# A helical minibinder against a Herbaspirillum DUF2846 protein

The target is a DUF2846 domain-containing protein from Herbaspirillum, and the sequence used may represent just one domain. Its site consists mainly of strands and their adjoining loops, with exposed hydrophobic side chains among charged ones. The 79-residue minibinder meets it with two helices and the loop between them.

Target sequence: MVTDTRRSVRVSLLVASAILMSACAAPARDSVPCTILQQSSTCVAVPLHEDIHEDEAKALAPAPEGWGYLYVTRPYSQQRSIKSRIFVDDALHAELGPKTFARIKLRPGTHTIKLTAEESEAVSIPVEMAKEAFLEYQIVEHLFSVEPTIKPVSRGRARESMRPLDLVVTNTD

Starting binder: QGLSKEELLALIDELYEADRQKYQELYRRQDEEDEKLKDDTELSPALREAYLRQKDERRAEYAEKAKRQYREQKALVRQ

Folding the sequences together gives this model.
């Protein structure tokens, strides 16, 4: 058992180390641009794929045999400080920032797709997966809250929306 | 300083009503766009139906949330 003084010093060192590590590691090259100068509450970093994988996804390359691809776009720059998490059947698959999209490899069949905005706001929709499905995600701003929304979109609309977007990493890639 | 309780309550009423008007315009635009989903033969009928049902349910849910928050703000002013 450490004394109160030694325990306080150790706690302070751990907190200081965590703060320093967060400050040093926060900007990822692969997210919506959150450079050192733009690391503020109006910007959030999400991990991004390499350009070659992004090009393949935007070309709507087919999924491997026995699989399908779910595309989720967030083609809006509003609510820059909010990182949304994509859950498929209660498992975290990706994090979605403004002006990004995800491509998630799933087995055919019914899946529940859930996106969160902030800690308490979420939206879910059941999706029947075959080869492809396309969802567009938007955070709608209300007077006292934010509302995550999901809308199915056509293949053509999704492809057009993805053109200027960055591809995020997923847990199945 | 600034606003009386009566003026604050009136401001909250105005903000709530303005927010409701923004919603009605957003919903109208969504419904116009969603009419095209009903004619889209490439979209899964099950996904379209789930979205349209969820849209109505979410609108009701967020209307209730907004009304609750509005009442809470007015209650705080009246303390």
């Amino acid at each position: 058992m450490v004394t109160d003084t030694r325990r306080s010093v150790r706690v302070s060192l751990l907190v200081a180390s965590a703060i320093l590590m967060s400050a040093c590691a926060a900007p990822a090259r692969d997210s919506v641009p959150c450079t050192i100068l733009q690391q503020s509450s109006t910007c959030v970093a999400v991990p991004l794929h390499e350009d070659i994988h992004e090009d393949e996804a935007k070309a709507l390359a087919p999924a491997p045999e026995g699989w399908g691809y779910l595309y989720v776009t967030r083609p809006y720059s509003q609510q820059r400080s909010i990182k949304s998490r994509i859950f498929v059947d209660d498992a975290l698959h990706a994090e979605l920032g403004p002006k990004t999209f995800a491509r998630i490899k799933l087995r055919p069949g019914t899946h529940t797709i859930k996106l969160t905005a902030e800690e308490s706001e979420a939206v879910s929709i059941p999706v029947e997966m075959a080869k492809e499905a396309f969802l567009e995600y938007q955070i709608v701003e209300h007077l006292f809250s934010v509302e995550p929304t999901i809308k199915p979109v056509s293949r053509g609309r999704a492809r057009e929306s993805m053109r200027p977007l960055d591809l995020v990493v997923t847990n199945t890639d | 300083q600034g606003l009386s309780k009566e003026e604050l309550l009136a401001l909250i009423d105005e903000l709530y009503e303005a927010d409701r008007q923004k919603y009605q315009e957003l919903y109208r635009r969504q419904d116009e766009e969603d009419e095209k989903l009903k004619d889209d033969t490439e979209l899964s009928p099950a996904l379209r139906e789930a979205y349209l049902r969820q849209k109505d349910e979410r609108r009701a849910e967020y209307a209730e949330k907004a009304k609750r928050q509005y009442r809470e703000q007015k209650a705080l002013v009246r303390q």

All structures here are computed, and every verdict on binding comes from a prediction rather than a measurement. Each round changes the incumbent, the best design so far, and is compared with it. Residues numbered above 120 belong to the target, and all others mentioned belong to the binder.

## Both helices at the target's L143 and F144

Round 1 makes the change Q69N in the second helix, where glutamine rests against the target's F144. Predicted binding is essentially unchanged, and Q69 stays. The shorter amide still reaches the ring, which may explain the tolerance, although the binder's R58 loses a hydrogen bond to the P148 backbone.

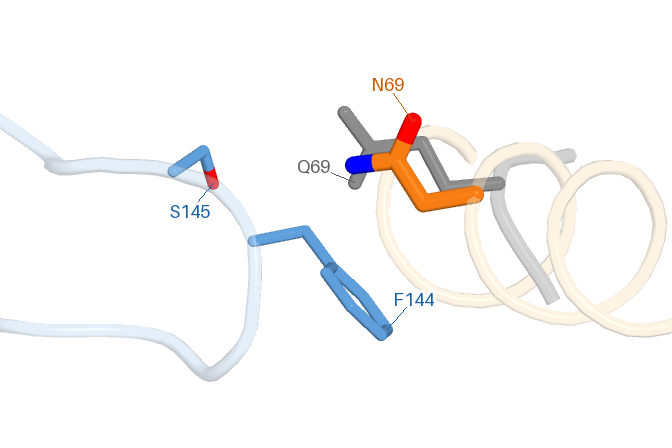
Q69N beside F144 and S145, with the old side chain in gray, the new one in orange and target residues in blue. Only one of the repeated predictions is pictured each time, with dashes for its possible hydrogen bonds; some don't hold up in repeat predictions, and the text doesn't count them.

Round 2 tries D19M in the first helix. The aspartate lies against the target's L143 and hydrogen-bonds to its backbone. The modelled interaction gets weaker, so the change is dropped. Methionine keeps the contact with L143 but loses the hydrogen bond, suggesting that hydrophobic contact alone is a poor substitute.

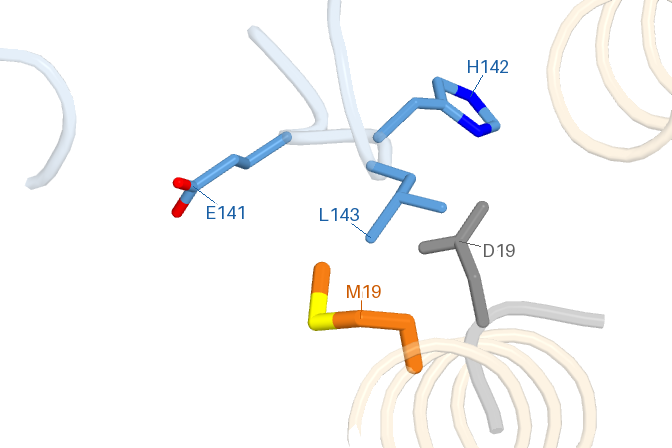
D19M with the target's E141, H142 and L143.

In round 3, D19T replaces the same aspartate with a small, branched alcohol. This design ranks worse and is set aside. Threonine only grazes L143 and makes no bond to its backbone. Polarity is apparently insufficient without the right reach and geometry.

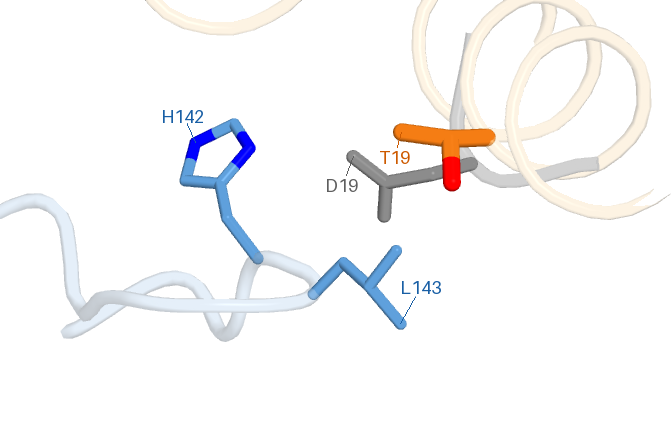
D19T near the target's H142 and L143.

## The binder's connecting loop

Round 4 brings L43V to the loop, where leucine sits against the target's P152. The change is predicted to improve binding, and it enters the incumbent. Valine touches both P152 and V153, while the neighboring E42 gains a hydrogen bond to the R155 backbone. Farther away, the binder's Q54 picks up V123, and R58 trades its contacts with A122, V123 and P148 for one with E147. The smaller side chain may let the loop settle closer, though the benefit could also come from these wider adjustments.

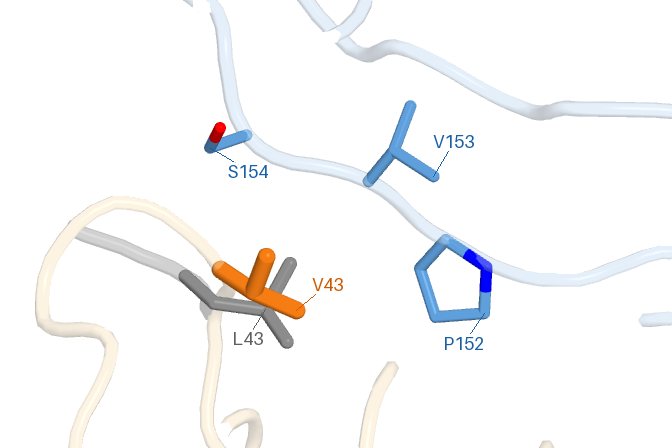
L43V alongside the target's P152, V153 and S154.

Round 5 tests E42F, replacing the glutamate that touches the target's S154 and bonds to the R155 backbone. Predicted binding is reduced, and E42 is retained. Phenylalanine leans against R155 but cannot supply the side-chain hydrogen bond, a likely cost that small contact gains elsewhere do not offset.

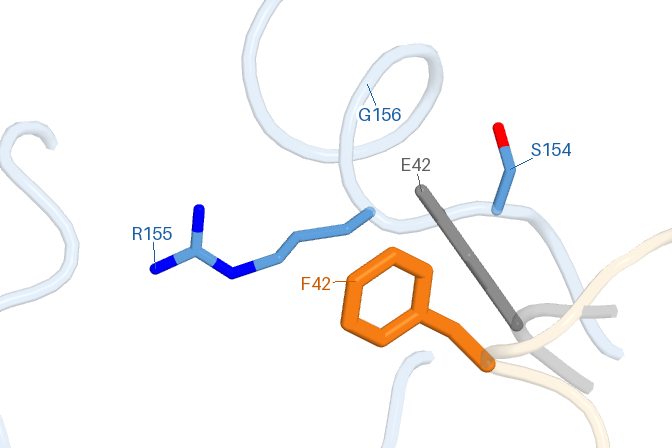
E42F with the target's S154, R155 and G156.

## Around the target loop from H142 to S145

Round 6 introduces D19L, exchanging the aspartate bonded to the L143 backbone for a nonpolar residue of similar shape. The result is computed to be strongly unfavorable and is discarded. Leucine touches L143 without bonding to it, again pointing to the missing carboxylate. The binder's Y23 gains a bond to that backbone, and R58 gains others, so the contacts do not explain why the penalty is so large.

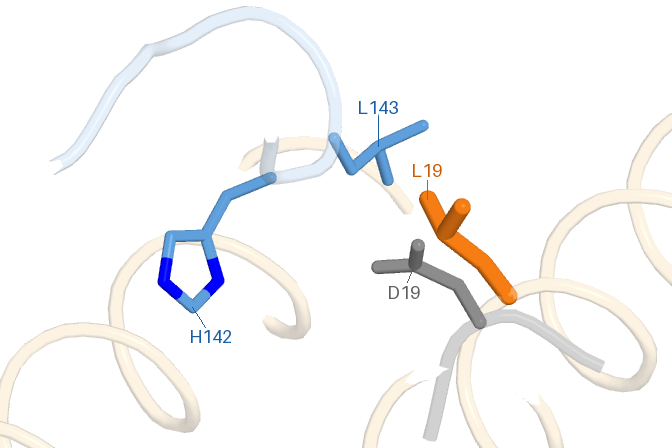
D19L next to the target's H142 and L143.

Round 7 makes Y62D in the second helix. The tyrosine lies against the target's E121, H142 and E147, and hydrogen-bonds to E121 and the V146 backbone. The variant ranks far worse, leaving the incumbent in place. Its position on the target is too uncertain for contacts to be assigned. Plausibly, it suffers both from losing the ring and from bringing negative charge near the target's glutamates.

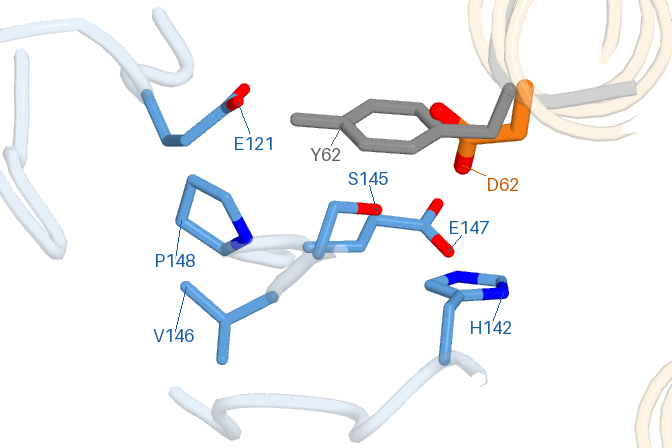
Y62D, laid onto the earlier design's pose, with the target's E121, H142, V146 and E147.

In round 8, Y62N substitutes a neutral amide for that same tyrosine. The modelled interaction gets much weaker, and Y62 stays. Asparagine hydrogen-bonds to E147 but reproduces none of the ring's packing. Charge repulsion therefore cannot be the whole explanation at this position, where size and reach probably matter.

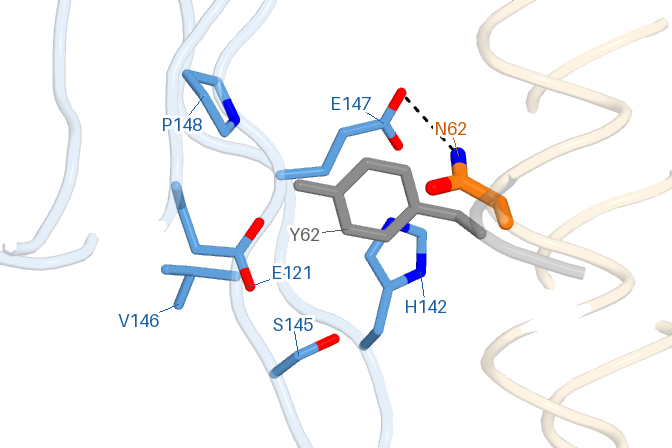
Y62N among the target's E121, H142, V146 and E147.

Round 9 tries A66E, one helical turn along, where alanine has no consistent contact with the target. Predicted binding is improved, and the incumbent now carries L43V+A66E. Glutamate nestles against H142 and F144, hydrogen-bonding to the backbone of L143, F144 and S145 and to the S145 side chain. A carboxylate is well suited to gathering the backbone NH groups of a loop. This network likely outweighs the accompanying loss of the bond between Y62 and the target's V146.

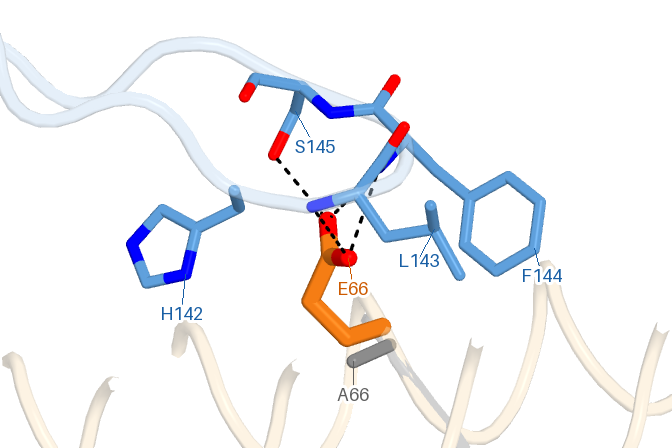
A66E with the target loop of H142, L143, F144 and S145.

Round 10 repeats Q69N on this incumbent, where glutamine still touches the target's F144. The design ranks about the same and is not adopted. Asparagine again maintains the contact, so either amide length seems adequate.

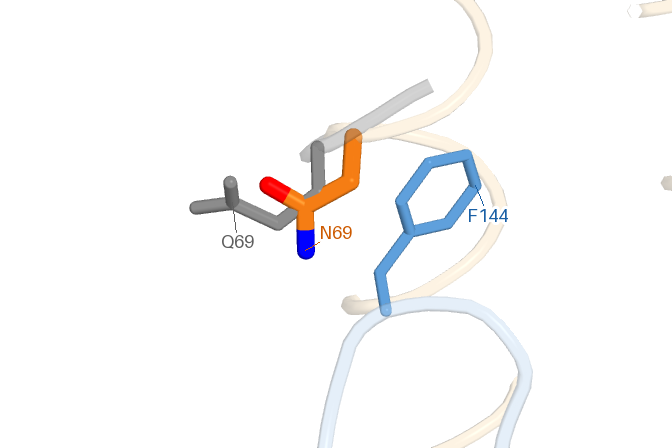
Q69N beside the target's F144.

Round 11 makes K55R at a second-helix lysine that forms no lasting contact with the target. The change is computed to be neutral, and lysine remains. Arginine also stays clear of the target, as might be expected for an exchange of like charges outside the interface.

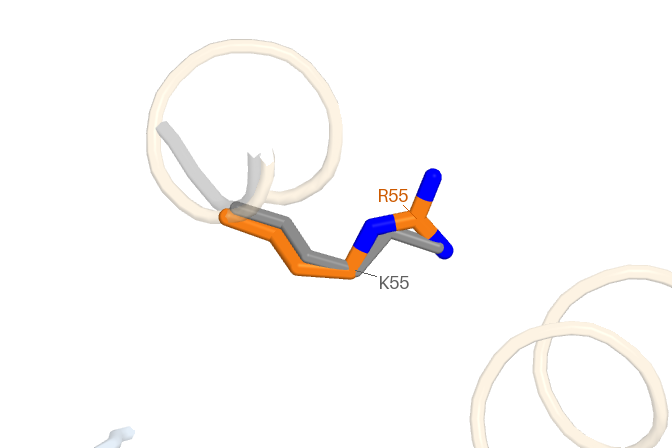
K55R, with the old binder laid onto the new pose and no target residue close enough to draw.

Round 12 tests K65V, replacing a lysine that forms a salt bridge with the target's E121. The modelled interaction gets stronger, and the change joins the incumbent. Valine itself merely brushes S145. In the first helix, D19 gains contact with H142, and Y27 now touches and hydrogen-bonds to E147, while L15 loses L143 and Y23 loses V140 and E141. The benefit may lie in this resettling, since valine's own contact explains little. An exposed salt bridge can be worth little when its partners are already well solvated by water.

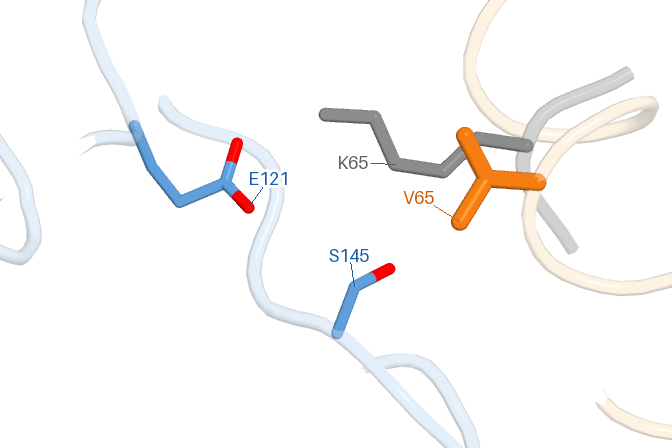
K65V with the target's E121 and S145.

Round 13 applies E66T to the glutamate that hydrogen-bonds along the target's L143 to S145. Predicted binding is sharply reduced, so E66 is kept. Threonine only skims H142, L143 and F144, and the bonding network disappears. The binder's Y27 and Q30 also lose their bonds to E147 and Q138, despite some new first-helix contacts. Like the original alanine, threonine seems too short to engage the loop, and it lacks the carboxylate.

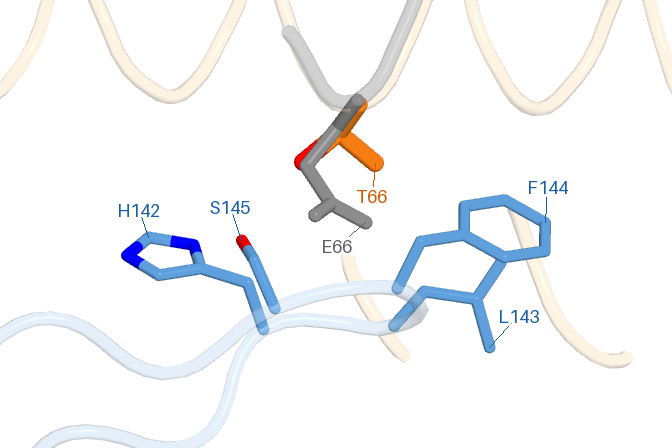
E66T facing the target's H142, L143, F144 and S145.

## Along the helical faces

Round 14 makes A46S near the start of the second helix, where alanine does not regularly meet the target. Predicted binding is about the same, and the incumbent stands. Serine finds no partner either, and its hydroxyl apparently adds nothing to the interface.

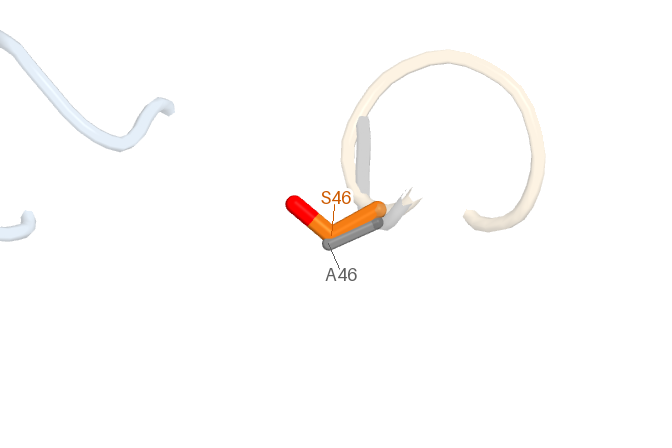
A46S, with no target residue near enough to be drawn.

Round 15 revisits Y62N. The tyrosine now touches the target's E121, H142, S145, V146 and E147, bonding to E121 and the V146 backbone. The change is predicted to impair binding and is not kept. Asparagine touches H142 and hydrogen-bonds to it and S145, but covers much less surface, and Q30 loses its bond to the target's Q138. The penalty is milder than in round 8, perhaps because E66 now helps hold this region.

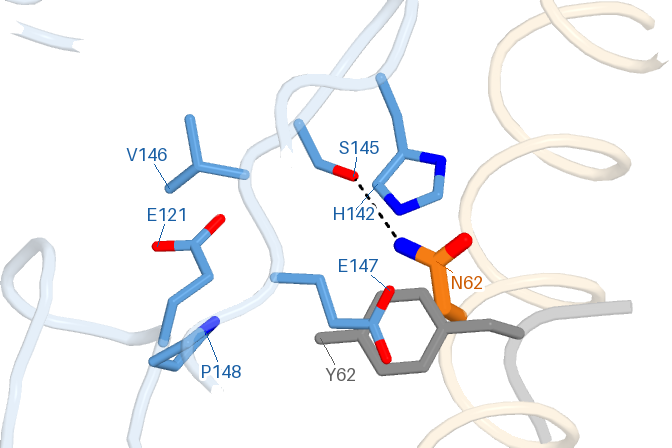
Y62N with the target's E121, H142, S145, V146 and E147.

Round 16 tries Y51V, where tyrosine stretches across the target's I150, K151 and P152. The design ranks far worse and is rejected. Valine reaches only P152, and the binder shifts, separating its L47, A50 and Q54 from I125, P126 and V123, respectively. The broad ring probably sets the position of this part of the helix.

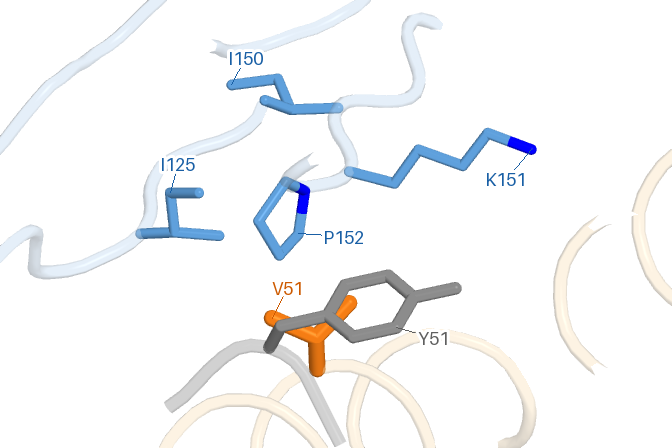
Y51V near the target's I125, I150, K151 and P152.

Round 17 returns to D19M, with the aspartate now touching the target's H142 as well as L143 and still bonded to the L143 backbone. The modelled interaction gets much weaker, and D19 remains. Methionine keeps both packing contacts but loses the hydrogen bond, while the binder's R58 rearranges and Y62 loses S145. That missing bond is common to every replacement tried here, making it the likeliest cause.

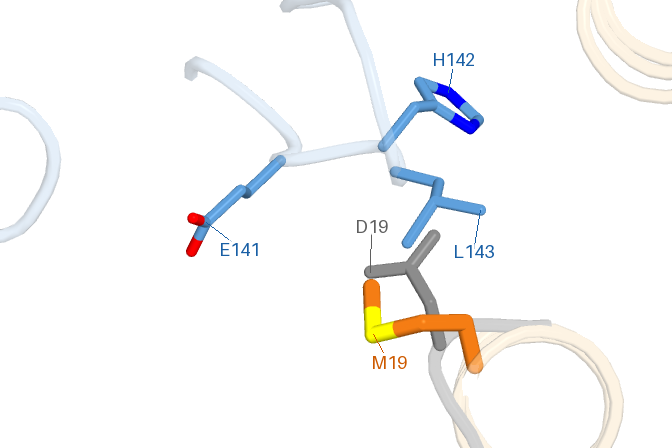
D19M beside the target's E141, H142 and L143.

## The whole interface

The best design carries L43V+K65V+A66E. It ranks far better than the starting binder, and its interface is predicted with confidence.

Final binder: QGLSKEELLALIDELYEADRQKYQELYRRQDEEDEKLKDDTEVSPALREAYLRQKDERRAEYAEVEKRQYREQKALVRQ

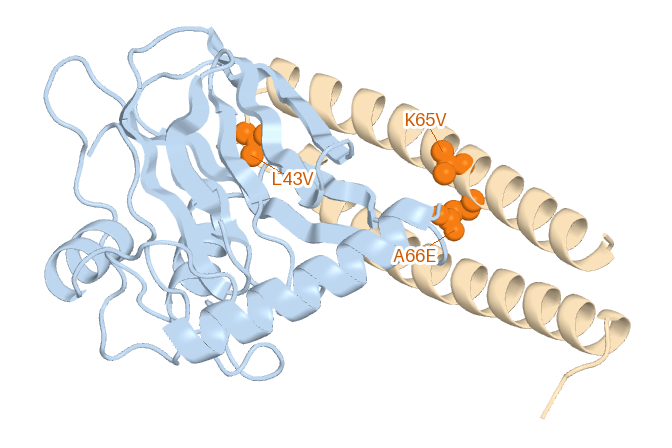
The final complex, with the target in pale blue, the binder in pale orange and the side chains of L43V+K65V+A66E as orange spheres.

The predictions favor carboxylates that reach the backbone of the target's H142 to S145 loop, supplied by the binder's D19 and E66. Although L143 and F144 are hydrophobic, the nonpolar replacements tried at 19 rank worse, as does threonine at either position. The predictions also favor large aromatic side chains: Y62 between the target's E121, H142 and E147, and Y51 across I150 to P152. The smaller residues tried at these positions are best avoided.

In the binder's loop, compact valine is preferred to leucine at 43, against the target's P152 and V153, and glutamate to phenylalanine at 42, where it bonds to the R155 backbone. At 65, valine is favored over lysine despite the lost salt bridge. Conservative changes at 46, 55 and 69 make little predicted difference. Other modelled contacts, including the salt bridges from the binder's E33 and D34 to K151 and from R58 to E147, complete the interface, but their individual value is untested.